Designing a minibinder against bacterial segregation and condensation protein B

Target sequence: MLQTKIESLLFVSPKPMTIASLVSFLKKQGEKMTLEECTAVIEELKLKYNNPESGLQLIQAGDSVQFVSNAEASGLVKQFLKEDMTGELTPASLEALTVIAYRGPITKAELEQIRGVNCSLIIRNLLIRGLINVIEEKDKMRTVYEATTDFLKYLGLNSVKELPDYERLHQAVNLETYLNNSEEAIK

Starting binder, 63 residues: MTKEEKVKQIKEMISGIAENNPEMGAEAEEELRENIDEYAEDDERGPLKFFILILKLYFKYVQ

The two are predicted to dock like this:
């Protein structure tokens, strides 16, 4: 069954897969499938997983698709990850989270333009930890990311507008320049 | 914002973090408070440096 195969590939993949890459791989393995058929399977998988009671959510950003854990379980997932790895975010993840907090709602492309590097794995980790939300803006045909209200509440904030110097930094053209110097100053 | 207003905003943020995260120890809270004046004096990069320090300490002690 094509749905079972696609679901399994998305489950084991360590990073987002494009619909084209899924089709290309499955065709190489002898499957007959069009891009349209794969897209229809992805939509059915979204219906299956994207509900409040599912432990997994299927996230799509443009043509890229990936499984993430449900944000409702983020506290448990964070504790589990702390036991198996450090609880600290890498400097790169802290930078990305800061950009999303100050410039969100922001697309992956805009985040990567500011940071100069691929952010797929960082975004996945931030989603799993419940630090950012993904929002599909279907009327604009784009996917954006923003800080979660739960994360802001743990910082004692009601909204991103209460972040230090938010108005200036939200509009700053050279935000990455400020961040690079800040990371070097903090051990 | 004036320097005094920045310091007040940062102190309020530290207090809110401490209230909402009892796991944060006095050591982490003190480290935040020790850095207020340094970060408030740097108009360009101070607020970002302080926010990144908050995040670093939050994930180290609170998760």

The site was a mostly helical surface of the target. The binder's third helix lay across target residues Leu94, Thr98, Tyr102, Phe151, Leu155 and Tyr178, its first helix reached the stretch from Lys153 to Pro164, and a loop met Arg168. Below, residues numbered up to 63 are the binder's and higher numbers are the target's. All structures and outcomes were computed predictions, not laboratory measurements. The baseline was the best design so far, and changed only where stated.

Trial 1 combined Leu48Glu, Ile52Leu and Leu55Ile, and scored below the starting design. No reliable binding mode emerged. Leu48 had sat among the target's Tyr102, Leu169, Tyr178 and Leu179, where burying a carboxylate would probably be costly, though the other substitutions may have contributed.

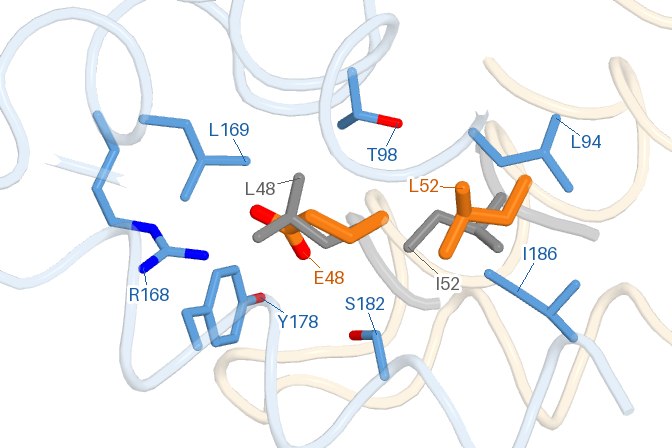
Leu48Glu and Ile52Leu near target Leu94, Thr98, Leu169 and Tyr178, with old side chains gray, new ones orange and target residues blue. Each close-up shows one of several predicted models, with close polar atoms joined by dashes; the text counts only contacts that most of the models share.

Trial 2, Arg45Ile with Leu55Phe, gave a poorer predicted binder that could not be placed confidently. Arg45 had rested on Tyr178 and Asn181. Leu55 had fitted against Leu94, Leu97, Phe151 and Leu155, perhaps too snugly to allow a ring.

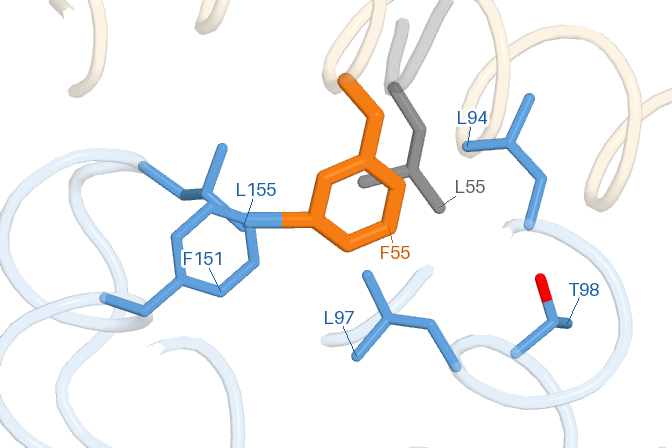
Leu55Phe with target Leu94, Leu97, Phe151 and Leu155.

Trial 3 paired Asp43Trp with Leu55Phe and was inferior by the score, again with an uncertain pose. Asp43 had hydrogen-bonded to Arg168 through its backbone, which tryptophan could in principle also do, so suspicion fell on the repeated phenylalanine.

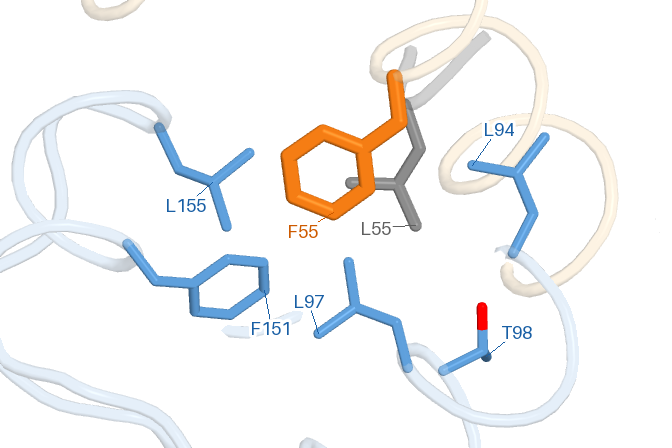
Leu55Phe beside target Leu97, Thr98 and Phe151.

In trial 4, Glu44Ala and Arg45Met left predicted affinity about unchanged. Alanine gave up a salt bridge to Arg168 and a hydrogen bond to Tyr178, while methionine kept arginine's packing and added Ser182. Either those polar links mattered little or the changes offset each other.

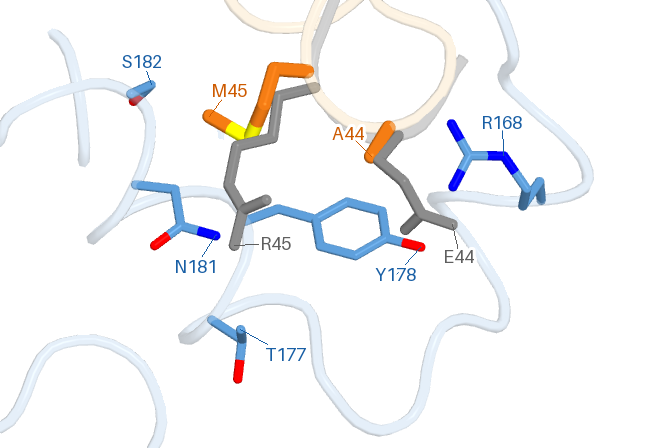
Glu44Ala and Arg45Met near target Arg168, Tyr178, Asn181 and Ser182.

Trial 5, Pro47Tyr with Phe51His, scored below the baseline and yielded no dependable pose. Compact Pro47 had nestled against Pro164 and Asp165, and Phe51 against Thr98, Tyr102, Leu155 and Leu163. Extra bulk at the former or polarity in the latter's greasy pocket could have been responsible.

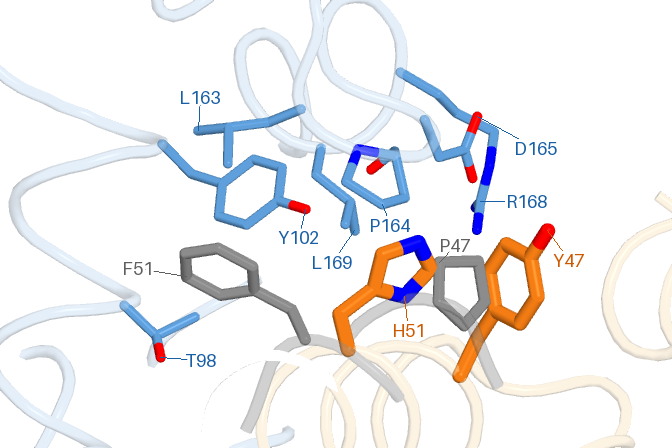
Pro47Tyr and Phe51His with target Thr98, Tyr102, Pro164 and Asp165.

Trial 6 introduced Met13Phe, Ile17Phe and Lys49Arg, and predicted affinity was higher. Phe13 kept the contacts with Leu157 and Pro164, and Phe17 the one with Leu155, plausibly covering these nonpolar residues more fully. Arg49 let go of Ser182 and Ala185, while Gln9 and Asn20 gained hydrogen bonds to the target backbone. No single substitution could be credited, and all three entered the baseline.

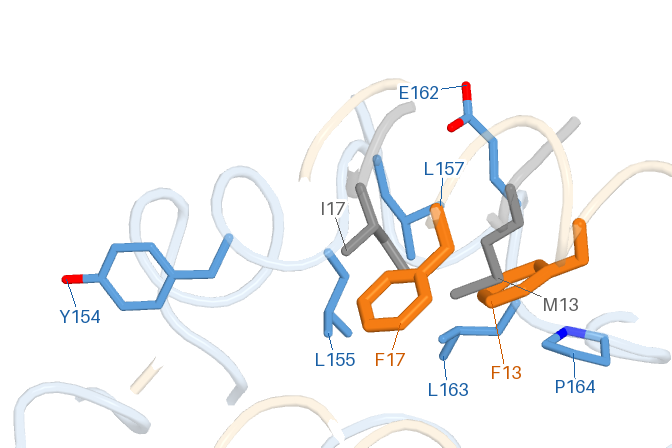
Met13Phe and Ile17Phe near target Leu155, Leu157 and Pro164.

With Phe51Ser, Tyr58His and Phe59Tyr, trial 7 scored far below the baseline, and its placement was unreliable. Serine would leave Phe51's pocket largely empty. Histidine offered Tyr154 a smaller ring, and Tyr59 added a hydroxyl where phenylalanine had touched Leu89 and Leu131.

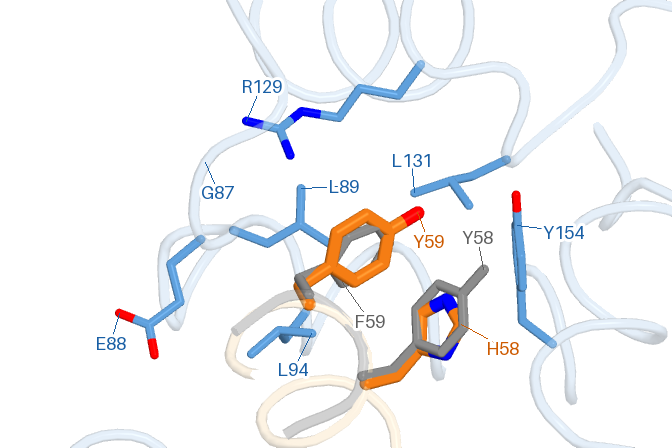
Tyr58His and Phe59Tyr with target Leu89, Leu131 and Tyr154.

Trial 8, Pro47Tyr with Phe59Asn, was a poorer predicted binder with no well-defined complex. A small amide seemed ill suited to the leucines around Phe59, but tyrosine in place of the proline beside Asp165 was also a suspect, as in trial 5.

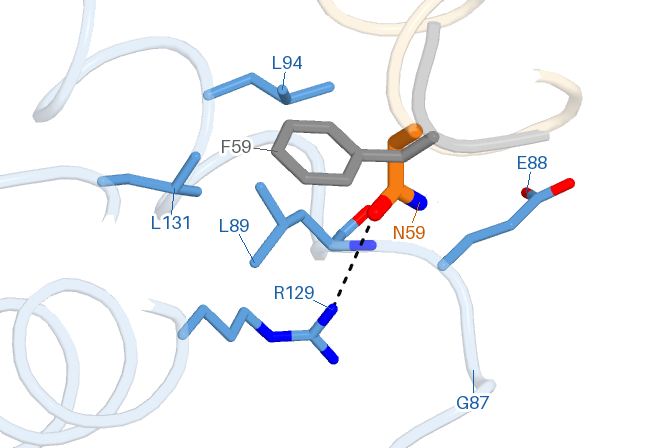
Phe59Asn near target Leu89, Leu94 and Leu131.

Asp43Glu and Lys60Gly lowered predicted affinity in trial 9 and left the pose uncertain. Asp43 had bonded to Arg168 through its backbone and Lys60 had only grazed Glu88, so the contacts offered little explanation. Glycine may have loosened the end of the helix.

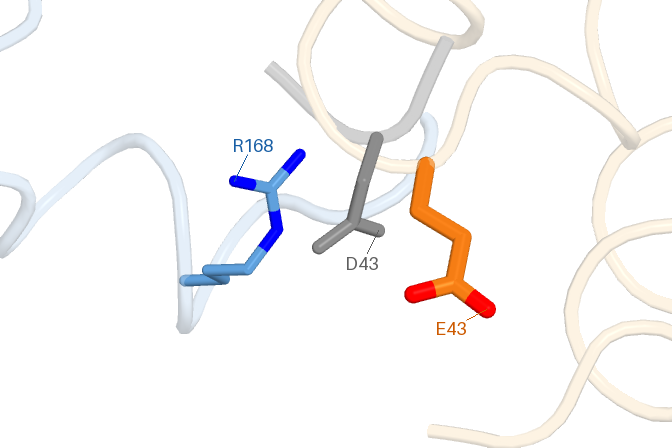
Asp43Glu beside target Arg168.

Trial 10, Gly16Lys with Tyr58Phe, was superior by the score. Lysine came just within reach of acidic Glu162, where glycine had made no contact, and it generally suits a helix better. Phe58 stayed against Tyr154 without the hydroxyl, and Phe59 picked up Leu94 and Leu97. Both substitutions were kept.

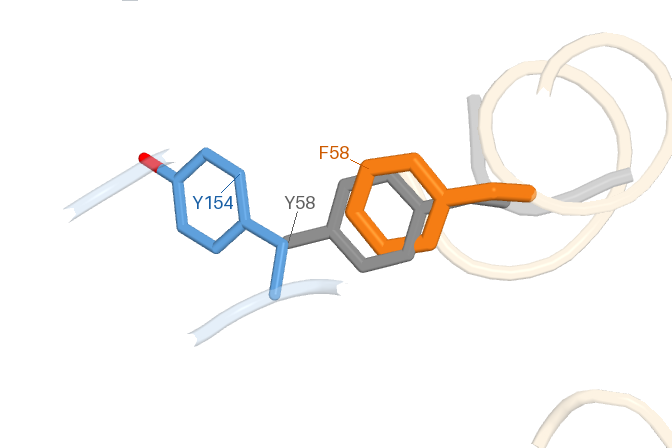
Tyr58Phe beside target Tyr154.

Trial 11 made Phe58Val and Phe59Arg, and predicted affinity was far lower. Valine still touched Tyr154, but Arg59 left Leu89, Leu94, Leu97 and Leu131 for a salt bridge with Glu88. The ion pair apparently could not make up for the lost nonpolar packing.

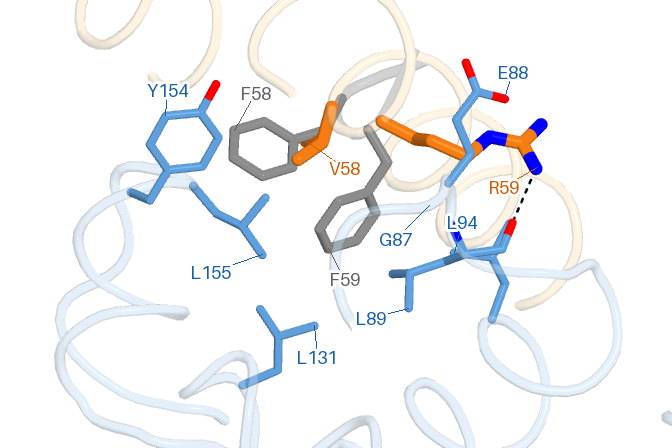
Phe58Val and Phe59Arg near target Glu88, Leu89, Leu131 and Tyr154.

Lys16Asp, Arg45Ser and Leu55Phe made trial 12 a far poorer predicted binder, without a trustworthy pose. Aspartate put a negative charge near Glu162, and serine shortened a side chain that had leaned on Tyr178. Phe55 once more accompanied a decline, though it was never tested alone.

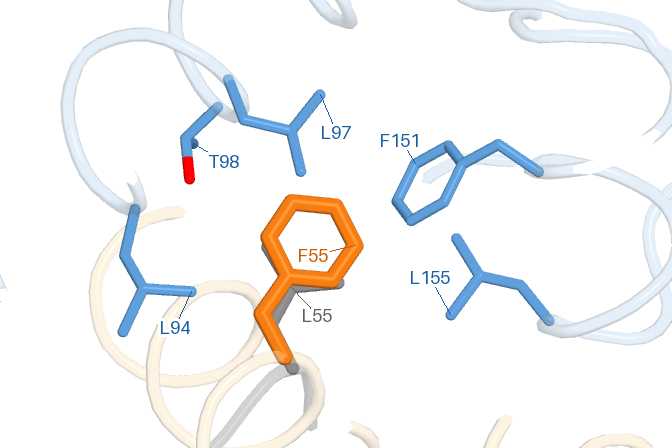
Leu55Phe among target Leu94, Leu97, Thr98 and Leu155.

Trial 13, Ile10Val with Glu44Lys, scored about level with the baseline. Position 10 had no lasting target contact either way. Lys44 kept the packing on Tyr178 and added Thr177. Together with trial 4, this suggested that the negative charge at 44 was dispensable.

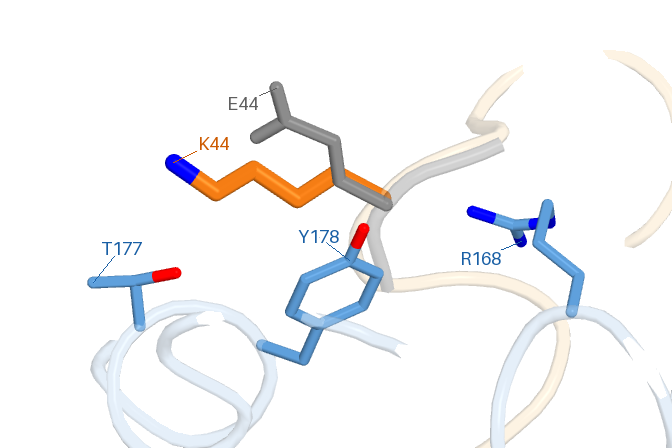
Glu44Lys with target Arg168, Thr177 and Tyr178.

In trial 14, Ile14Ala and Ile52Leu produced a better predicted binder. Ile52 had only brushed Thr98 and Leu179, whereas leucine, branching farther from the backbone, settled against Leu94. Position 14 stayed clear of the target, so any effect there was presumably indirect. Lys6 also gained a salt bridge to Asp165, albeit near positive Arg168. Both substitutions joined the baseline.

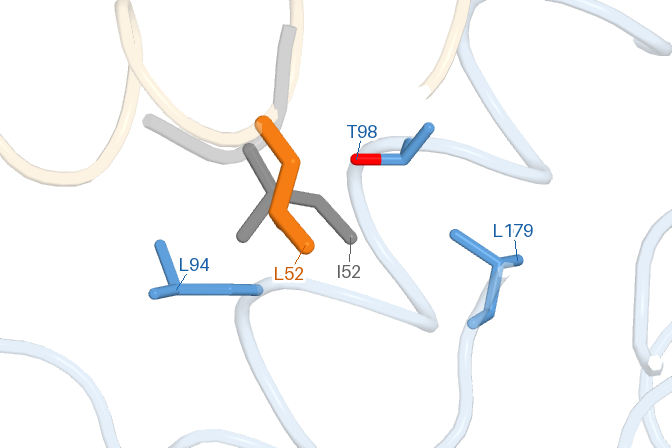
Ile52Leu near target Leu94, Thr98 and Leu179.

Trial 15, Lys16Glu with Ile54Leu, was far inferior by the score. Lys16 had by now formed a salt bridge with Glu162; glutamate lost it, and Asn20's hydrogen bonds to the backbone of Lys153 and Tyr154 also disappeared. Position 54 skimmed Leu155 before and after, making charge repulsion the likelier cause, consistent with trial 12.

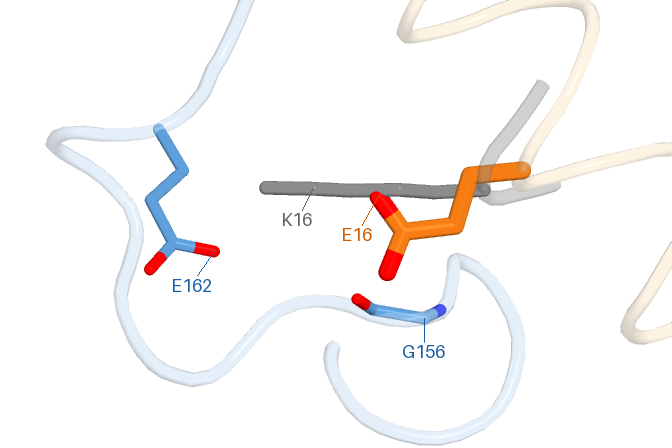
Lys16Glu with target Gly156 and Glu162.

Trial 16 combined Gln9Phe, Glu44Trp and Phe50Val, and scored far below the baseline. Phe9 packed against Leu163 and Pro164 but could not replace glutamine's hydrogen bonds to the backbone of Leu163 and Asp165. Trp44 stayed on Tyr178 but lost the hydrogen bond to it, and Asn20 lost its bond to Tyr154. Position 50 had no stable target contact, though shrinking it might have disturbed the binder's own packing.

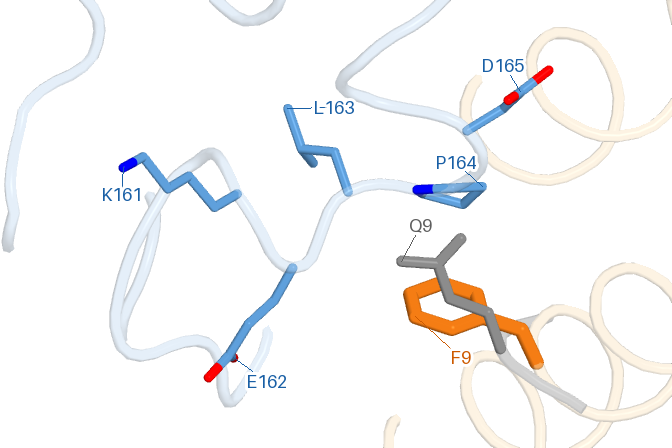
Gln9Phe near target Leu163, Pro164 and Asp165.

Trial 17, Asp43Thr with Leu48Met, scored above the baseline. Thr43 restored a backbone hydrogen bond to Arg168 that had lapsed in trial 14. Met48 kept Thr98, Tyr102, Tyr178 and Leu179 and exchanged Leu169 for Leu175, its flexible nonpolar chain perhaps fitting the pocket more closely. Both were carried forward.

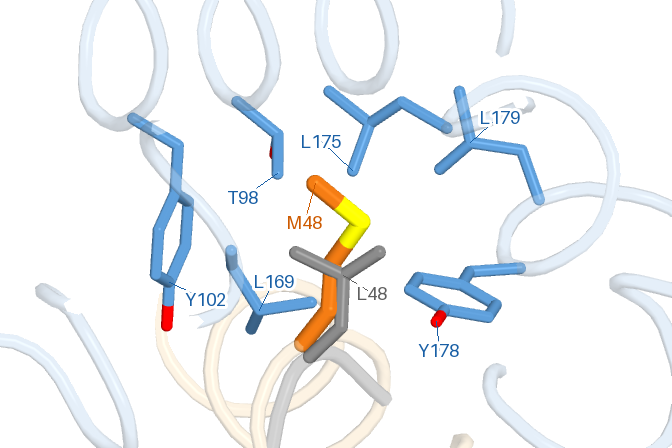
Leu48Met among target Tyr102, Leu169, Leu175, Tyr178 and Leu179.

With Phe51Tyr and Phe59Lys in trial 18, predicted affinity was far lower. Tyr51 lost Ala101 and Leu155, and neighbouring Leu55 lost Leu97 and Leu155. Like arginine before it, Lys59 traded a hydrophobic cluster for a salt bridge to Glu88. Both positions seemed to prefer a plain nonpolar ring.

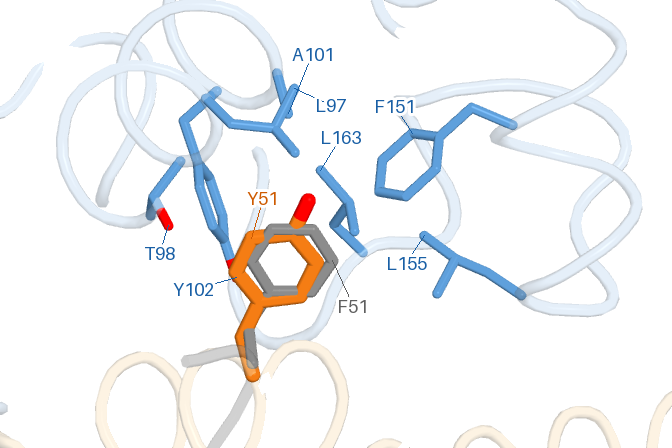
Phe51Tyr with target Thr98, Ala101, Tyr102, Leu155 and Leu163.

The best design came from trial 17 and carried the substitutions of trials 6, 10, 14 and 17. It scored far above the start, with a confidently modelled interface.

Final binder: MTKEEKVKQIKEFASKFAENNPEMGAEAEEELRENIDEYAEDTERGPMRFFLLILKLFFKYVQ

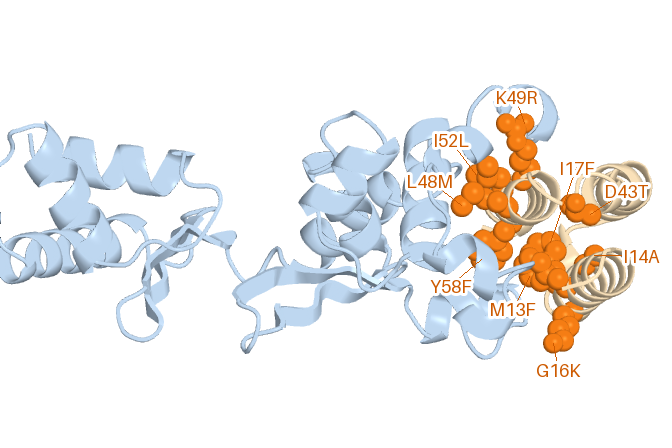
The final complex, with the target pale blue, the binder pale orange and side chains that differ from the start as orange spheres.

The predictions favored a continuous nonpolar face on the binder's third helix: methionine or leucine at 48 by the target's Tyr102 and Tyr178, phenylalanine at 51 by Thr98 and Leu163, leucines at 52 and 55 by Leu94 and Leu97, and phenylalanines at 58 and 59 against Tyr154 and the Leu89 and Leu131 patch. In and just after the first helix, they favored phenylalanines at 13 and 17, a positive charge at 16 facing Glu162, and amides at 9, 20 and 21 that bonded to the target backbone. Loop positions 44 and 45 tolerated some variation.

The predictions disfavored polar or charged groups at 48, 51 and 59, acids at 16, and aromatic rings at 9, 47 and 55. Because substitutions always came in groups, these preferences remained inferences, best supported where the same pattern recurred.